The target is holo-[acyl-carrier-protein] synthase.

Target sequence: MIVGIGTDVCDVRRIRETWARRGERFAERVLGPSELRVFHARRARVEARGLSYLATRFSAKEAFSKAIGLGMHMPMAWRACEILNLPGGQPVLRLHGALAAWFDARGLVGHVSVSDETDYATSFVVVETRDPALRDHGPSRPDPAPPDPA

Starting minibinder sequence: SRYAGLSVEERIAIAERKARRVGPYMVSAFLSVMRAFKDDPEPAVYFFEKAMKRYRQSRAAAGLPVDDDQ

Modelled complex:
Amino acid sequence: MIVGIGTDVCDVRRIRETWARRGERFAERVLGPSELRVFHARRARVEARGLSYLATRFSAKEAFSKAIGLGMHMPMAWRACEILNLPGGQPVLRLHGALAAWFDARGLVGHVSVSDETDYATSFVVVETRDPALRDHGPSRPDPAPPDPA
Amino acid sequence: SRYAGLSVEERIAIAERKARRVGPYMVSAFLSVMRAFKDDPEPAVYFFEKAMKRYRQSRAAAGLPVDDDQ
């Protein structure tokens, strides 16, 4: 059963402006450790692609915060919610710390989609409850895939 | 493409119907996406089509039922 959906549209030009003003401090505030590695690798190859990556993660975390109904209030935090890629590029959520505990205690599953094919980074997050008949499997469900292999 | 030869208006109608089959949260999300691109509906419907595909794929990977509207 769906318990929330969040969407967000983020102007990449605003992210570029904030990056120009704050630099690494901005990225480190928004991105978790695994995302920071991908951000730096992409930016080193093509700066615009690195900044688009930052914008998609900013947008996806806004969308996630809406989907769970907390906004950016504890246990929701920027770095506690990472959006990583599976092999093949599918985005997935990886939650950490108190946010992960909060999410798992409620039997929640999250689904994420992102796009940066325009000057806008867009994101779509669906949060639903697991089937109560699967309760005995909930705590043992595998974590999201490891960091982006792309 | 599964949407080859369809107008943007036809794709919007299909996407809205698919959202309605999922439930009221998905209908609200669809309308939010369409509103976010108010002057250019084609990228909005394209993004929603991709989002629905990713949602279904992610549900399948999590072992959840996938209900496909025929």

Every structure and every effect on binding described here is a computer prediction, not a measurement.

## Step 1

The starting design is our reference. Its Arg59, in helix 3, lies against target His111 and forms a salt bridge with Glu128, while its Tyr46 and Leu64 only graze the target. Is Tyr46→Leu + Arg59→Glu + Leu64→Met likely to strengthen binding?

Prediction: No, it probably weakens it greatly.

No reliable bound arrangement emerges. Placing a negative charge opposite target Glu128 is a plausible cause, though the three mutations cannot be separated.

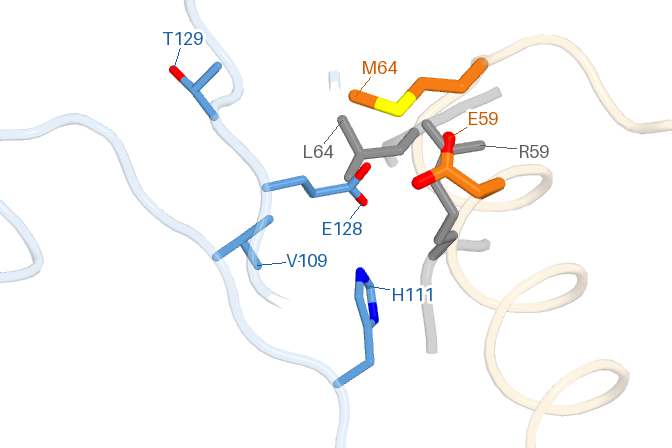
Arg59→Glu and Leu64→Met near target Val109, His111 and Glu128, with old side chains gray, new ones orange and target residues blue. The close-ups each come from a single predicted structure, whose polar contacts are dashed; only those that persist from model to model count as bonds in the text.

## Step 2

Binder Ala29, in helix 2, sits against target Ile5 and Phe124, and binder Tyr55 covers His111 and Val126. With Ala29→Glu + Tyr55→Ala + Arg59→His, does the binder hold on as well as before?

Prediction: No, far less well.

The variant cannot be placed with confidence. Charge against a hydrophobic patch, a missing ring and a lost salt bridge could each contribute.

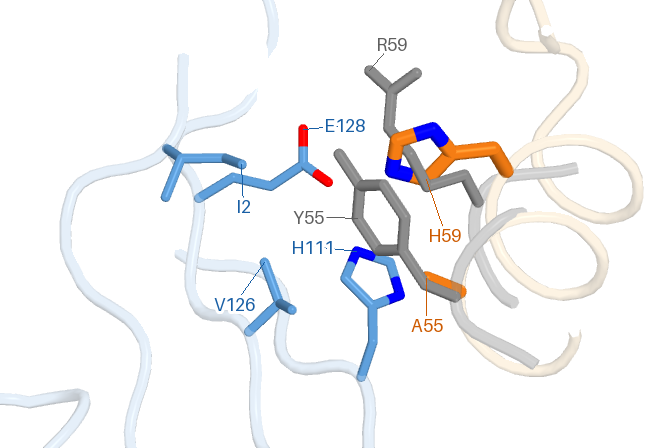
Arg59→His and Tyr55→Ala, overlaid on the reference pose, near target His111, Val126 and Glu128.

## Step 3

Binder Phe37 touches target Thr122, and binder Phe47 spreads across Ser115, Thr122, Ser123 and Phe124. Is Phe37→Leu + Phe47→Tyr an upgrade?

Prediction: No, a large downgrade.

Leu37 meets target Val9 instead. Tyr47 hydrogen-bonds to target Thr118 but keeps only Thr122 of its former partners, suggesting that the hydroxyl draws the ring out of its seat.

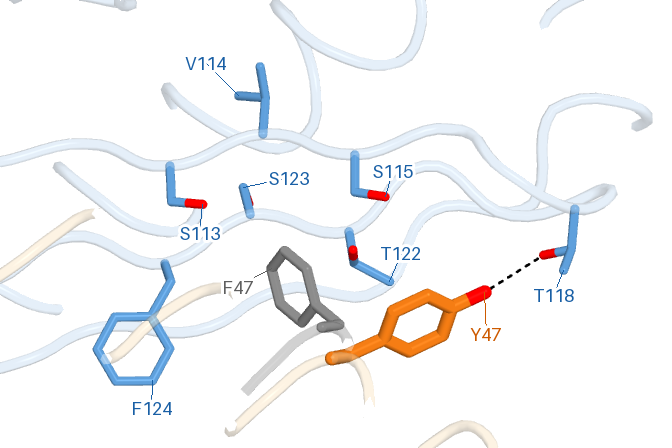
Phe47→Tyr among target Ser115, Thr118, Thr122 and Phe124.

## Step 4

Binder Arg54 rests on target Ser113, about a helical turn from the Arg59 salt bridge. Does Arg54→Ile + Arg59→Leu push affinity up or down?

Prediction: Down, sharply.

No convincing complex forms, perhaps because hydrocarbon side chains suit this polar stretch poorly. All three variants lacking Arg59 share this fate, although each carries other mutations.

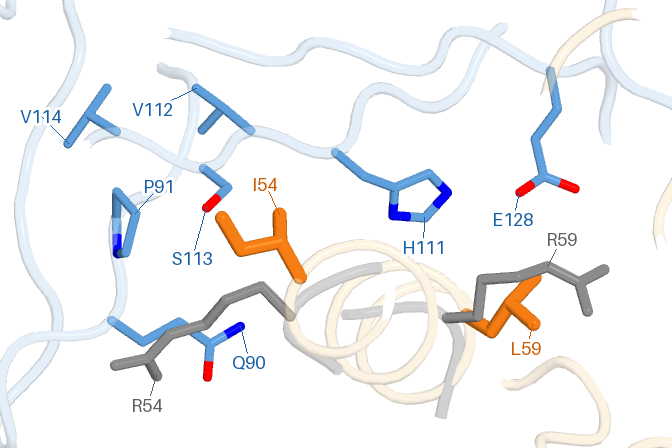
Arg54→Ile and Arg59→Leu, overlaid on the reference pose, near target His111, Ser113 and Glu128.

## Step 5

Return to Phe37, on target Thr122, and Arg54, on target Ser113. Is Phe37→Arg + Arg54→Asp likely to strengthen binding?

Prediction: Yes, likely. This becomes the reference.

Arg37 pairs with target Glu117, replacing binder Lys50 there, and touches Tyr120. Asp54 and Lys50 hydrogen-bond to target Ser113, and binder Phe47 extends onto Ser113 and Val114. A short hydrogen-bond acceptor may let helix 3 settle closer, though either mutation could drive the gain.

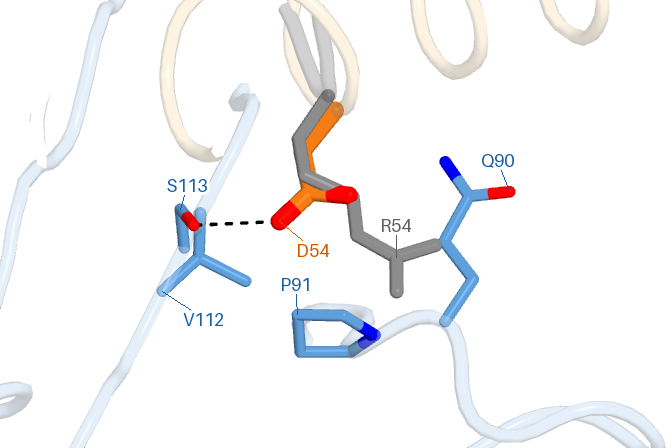
Arg54→Asp beside target Gln90, Val112 and Ser113.

## Step 6

Binder Tyr25, in helix 2, lies along the target strand from Ile2 to Ile5 and hydrogen-bonds to the Val3 backbone. Phe47 now spans two other strands. Does the Tyr25→Phe + Phe47→Asp variant grip as well as the reference?

Prediction: No, much less well.

The binder shifts. Phe25 keeps only target Ile2 and Ile5, and Asp47 hardly reaches Ser115 and Phe124. Trading a broad ring for a small charged group is the likelier culprit.

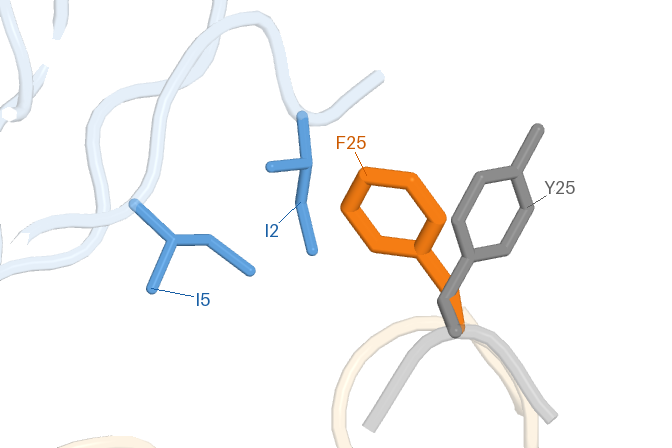
Tyr25→Phe near target Ile2 and Ile5, with the old binder overlaid on the new pose.

## Step 7

In helix 3, Tyr46 has no lasting contact and Ala51 touches target Phe124. Is Tyr46→Arg + Ala51→Val an upgrade?

Prediction: Yes, an upgrade, and both mutations carry forward.

Arg46 takes over the salt bridge to target Glu117 from binder Arg37. Val51 stays on target Phe124, and binder Val33 regains a contact with that ring that it lost in step 5. Fuller hydrophobic packing may explain the gain, as may the new charge pairing.

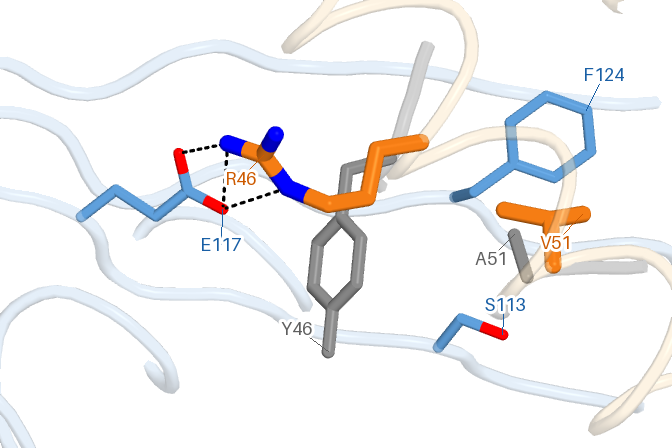
Ala51→Val and Tyr46→Arg near target Ser113, Glu117 and Phe124.

## Step 8

Binder Ala29 faces target Ile5 and Phe124. Binder Lys50 now hydrogen-bonds to the target backbone at Val114, and the backbone of Ala62 bonds to target Arg130. Which way does Ala29→Ile + Lys50→Leu + Ala62→Asp move affinity?

Prediction: Down, a long way.

The binder finds no dependable position. Isoleucine may be too bulky for position 29, and a leucine side chain cannot donate the lysine's hydrogen bond.

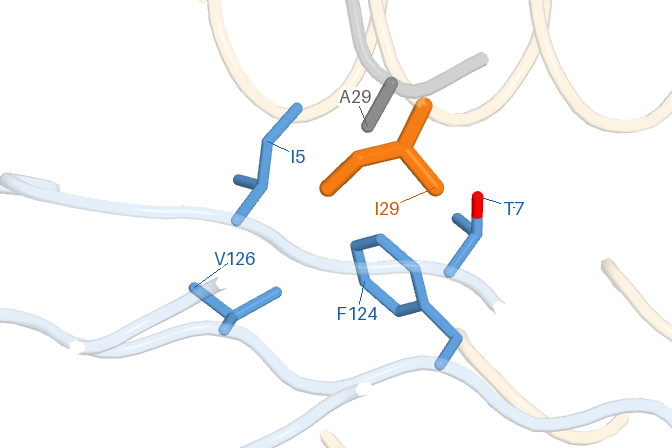
Ala29→Ile facing target Ile5, Thr7 and Phe124.

## Step 9

In helix 2, Met26 contacts target Ile5 and Phe124, and Val33 also touches Phe124. Is Met26→Gln + Val33→Gln likely to strengthen binding?

Prediction: No, it probably weakens it severely.

The glutamines only brush target Ile5 and Val9, respectively. The binder moves, and its Tyr25 leaves target Ile2 and Val3. Two polar amides seem a poor cover for this greasy surface.

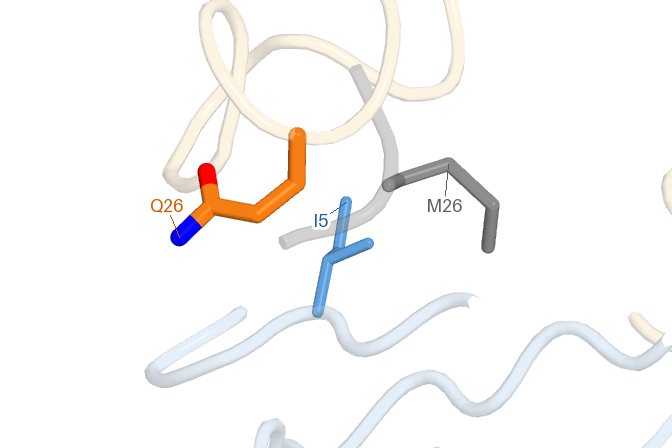
Met26→Gln near target Ile5, with the old binder overlaid on the new pose.

## Step 10

Binder Arg46 pairs with target Glu117, Phe48 leans on target Phe124, and Lys50 bonds to target Val114. Does Arg46→Glu + Phe48→Leu + Lys50→Asn hold the target as well as before?

Prediction: No, less well.

Leu48 still reaches Phe124, but Glu46 makes no stable contact and Asn50 only skims target Ser113. Binder Arg37 returns to Glu117, which may soften the loss of the two polar links.

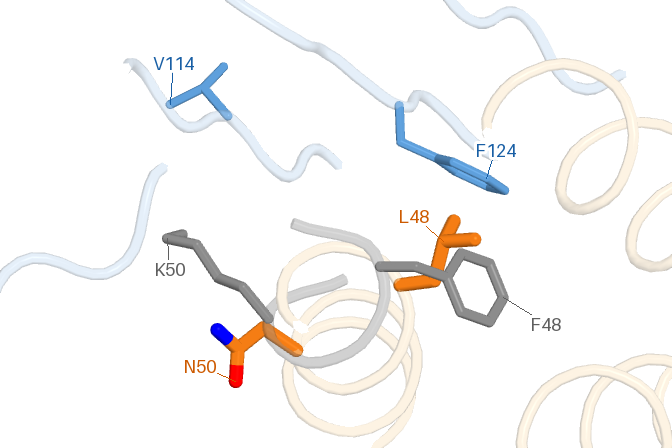
Phe48→Leu and Lys50→Asn near target Val114 and Phe124.

## Step 11

Consider again Val33, on target Phe124, and Arg46, paired with target Glu117. Is Val33→Gln + Arg46→Leu an upgrade?

Prediction: No, a sideways move, and the reference stays.

Gln33 keeps the Phe124 contact. Leu46 does not engage the target, but binder Arg37 again supplies the salt bridge. Since Gln33 is tolerated here, suspicion for step 9 falls on Met26→Gln or on that combination.

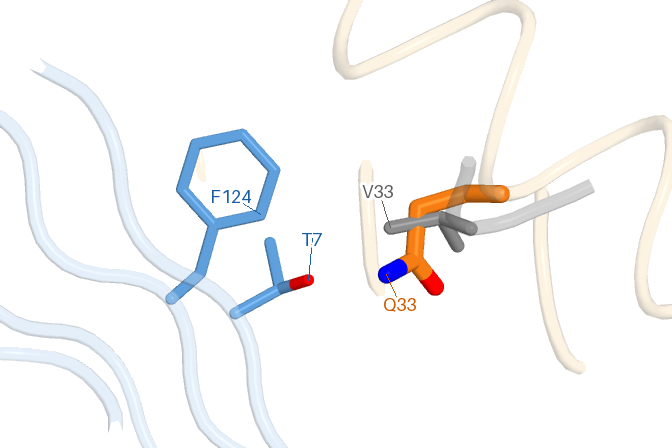
Val33→Gln beside target Thr7 and Phe124.

## Step 12

Ala29 presents just a methyl group to target Ile5 and Phe124, while Arg46 reaches target Glu117. Does Ala29→Val + Arg46→Met raise or lower affinity?

Prediction: It lowers it steeply.

No trustworthy binding mode appears. Step 11 tolerates losing Arg46, so crowding at position 29 is the stronger suspect, consistent with the glutamate and isoleucine variants there.

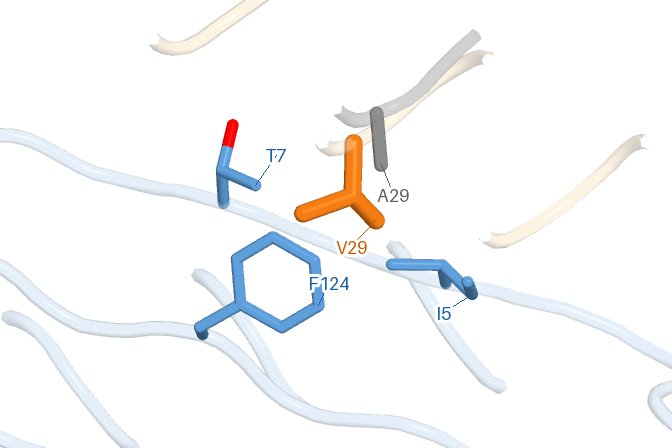
Ala29→Val, overlaid on the reference pose, facing target Ile5, Thr7 and Phe124.

## Step 13

Along helix 3, Arg46, Asp54 and the Ala62 backbone make polar links to target Glu117, Ser113 and Arg130, respectively. Is Arg46→Ala + Asp54→Asn + Ala62→Gly likely to strengthen binding?

Prediction: No, it probably weakens it greatly.

Ala46 and Gly62 lose touch with the target, Asn54 retains only a faint contact with Ser113, and the binder shifts. Arg37 recovers the salt bridge, but loosening the helix at several points apparently outweighs that.

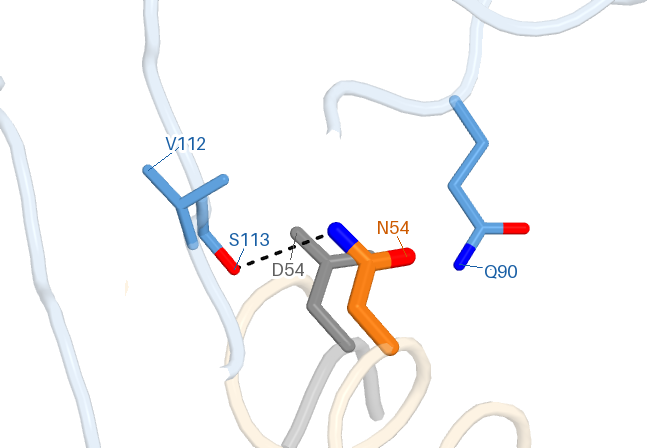
Asp54→Asn beside target Gln90, Val112 and Ser113.

## Step 14

Binder Val51 sits on target Phe124, and binder Tyr55 covers His111 and Val126. With Val51→Ile + Tyr55→Asn, is the hold as good as before?

Prediction: No, it is weaker.

Ile51 keeps its contact, whereas Asn55 scarcely reaches either partner, and binder Tyr25 slips off target Val3 and Gly4. Asparagine is probably too small and polar to replace the ring.

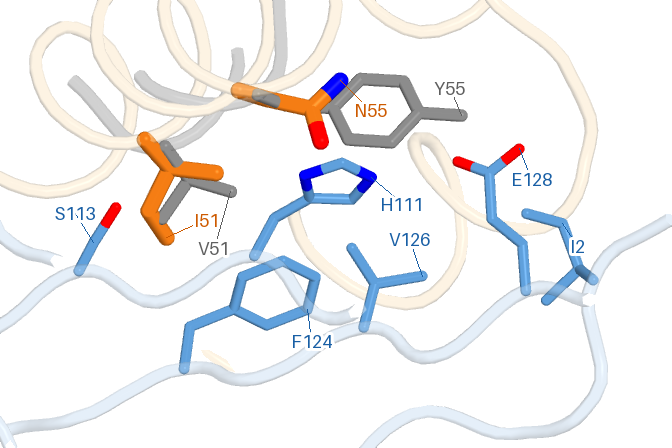
Tyr55→Asn and Val51→Ile near target His111, Phe124 and Val126.

## Step 15

Binder Phe47 covers target Ser113 to Ser115 and Thr122 to Phe124, while Ala62 makes its backbone bond to target Arg130. Is Phe47→Ile + Ala62→Met an upgrade?

Prediction: No, a major downgrade.

Met62 contacts target Val109 and His111 in place of Arg130, and Ile47 keeps only Thr122. Hydrophobicity alone seems insufficient at position 47, where a flat ring can lie across both strands.

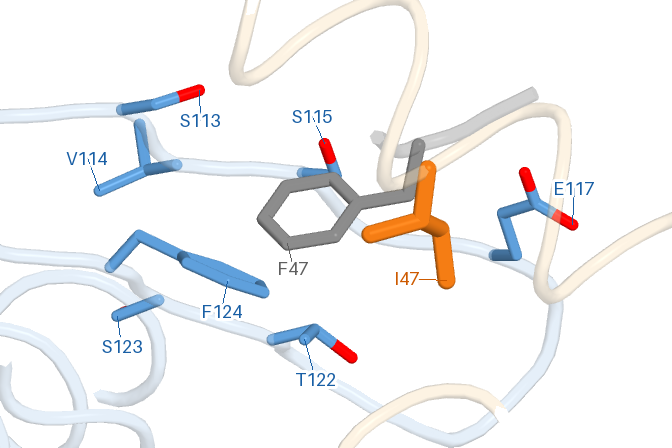
Phe47→Ile among target Ser113, Ser115, Thr122 and Phe124.

## Step 16

Binder Ala29 abuts target Ile5 and Phe124, Asp40 sits in a loop with no lasting contact, and Ala62 bonds to target Arg130. Does Ala29→Gly + Asp40→Asn + Ala62→Asn push affinity up or down?

Prediction: Up. This is the new reference.

Gly29 only lightly touches the target, and Asn40 remains unengaged. Asn62 keeps the backbone bond and adds contact with target Val109, while binder Met26 leaves Ile5. The added contact or relief of crowding at position 29 could be responsible.

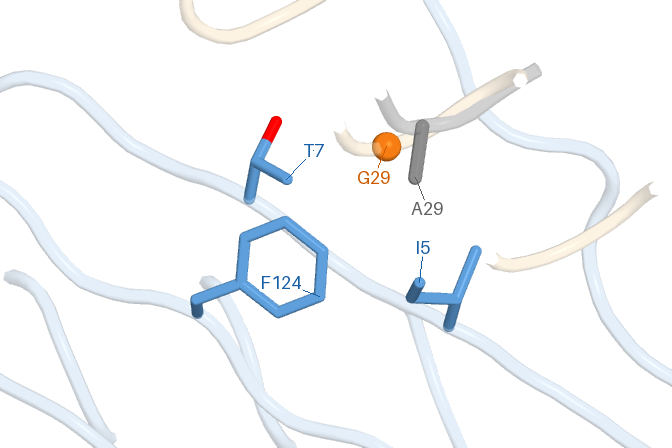
Ala29→Gly facing target Ile5, Thr7 and Phe124.

## Step 17

Tyr25 still lies along target Ile2 to Ile5, bonded to the Val3 backbone, and binder Ala36 just grazes target Val9. Is Tyr25→Phe + Ala36→Glu likely to strengthen binding?

Prediction: No, probably neutral, so neither mutation is kept.

Phe25 preserves the packing without the hydrogen bond, and Glu36 rests on Val9. The ring appears to matter more than its hydroxyl, which supports blaming Phe47→Asp in step 6.

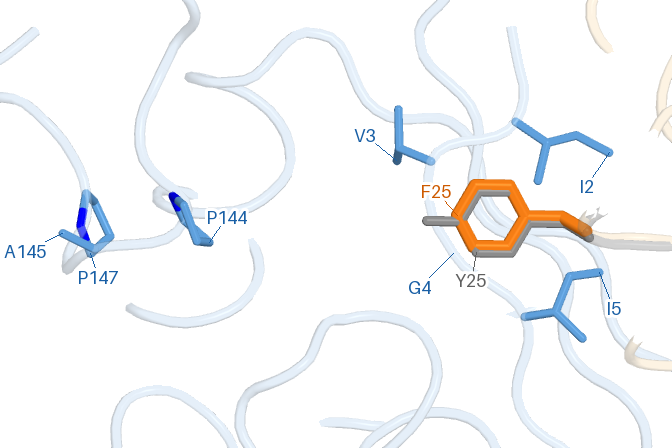
Tyr25→Phe along target Ile2, Val3, Gly4 and Ile5.

## Step 18

Binder Arg37 is now in marginal contact with target Tyr120, Asp54 bonds to target Ser113, and Tyr55 covers target His111 and Val126. Does Arg37→Lys + Asp54→Glu + Tyr55→Leu hold on as well as the reference?

Prediction: Yes, about as well, and the reference stands.

Lys37 pairs with target Glu117 and hydrogen-bonds to Thr122. Glu54 keeps the Ser113 bond and reaches target Gln90, while Leu55 retains both of the tyrosine's partners. The essential chemistry seems preserved, but the contacts do not explain why the extra bonds bring no gain.

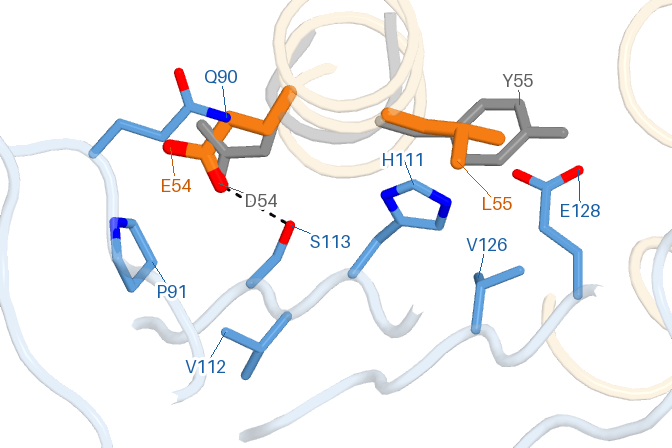
Asp54→Glu and Tyr55→Leu near target Gln90, His111, Ser113 and Val126.

## What the target wants

The best design is the one from step 16, carrying Ala29→Gly + Phe37→Arg + Asp40→Asn + Tyr46→Arg + Ala51→Val + Arg54→Asp + Ala62→Asn. Its interface is modelled with confidence, and it is predicted to bind far better than the start.

Its sequence: SRYAGLSVEERIAIAERKARRVGPYMVSGFLSVMRARKDNPEPAVRFFEKVMKDYRQSRAANGLPVDDDQ

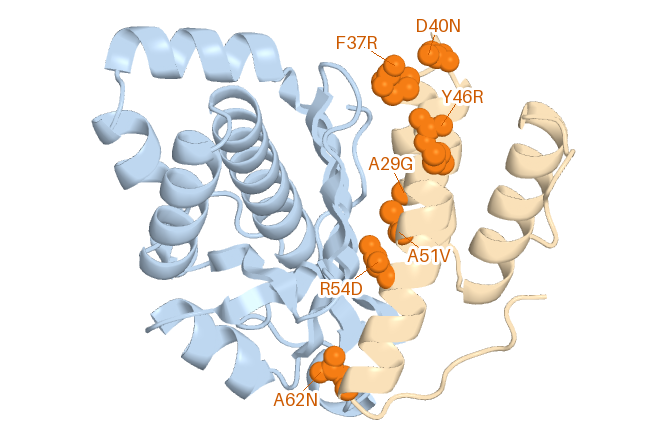
The final complex, with the target pale blue, the binder pale orange and side chains that differ from the start as orange spheres.

Because mutations always come in groups, these preferences are inferences. The predictions favor two helices laid across the target's strands, with a hydrophobic core around target Phe124 built from binder Met26, Val33, Phe47, Phe48 and Val51. Position 47 appears to need phenylalanine, and position 29 a very small residue, glycine or alanine. Position 25 suits an aromatic ring along target Ile2 to Ile5, and position 55 a sizeable side chain such as tyrosine or leucine over His111 and Val126.

Around that core, they favor matched polar partners: Arg59 for target Glu128, an acidic residue at 54 for Ser113, Lys50 for the Val114 backbone, and a positive charge at 46 or 37 for Glu117. Asn62 fits beside target Val109 while keeping its backbone bond to Arg130.

The changes to avoid, on these predictions, are adding bulk at 29, replacing Phe47 or Arg59, shrinking 55 to alanine or asparagine, and making 26 and 33 polar together.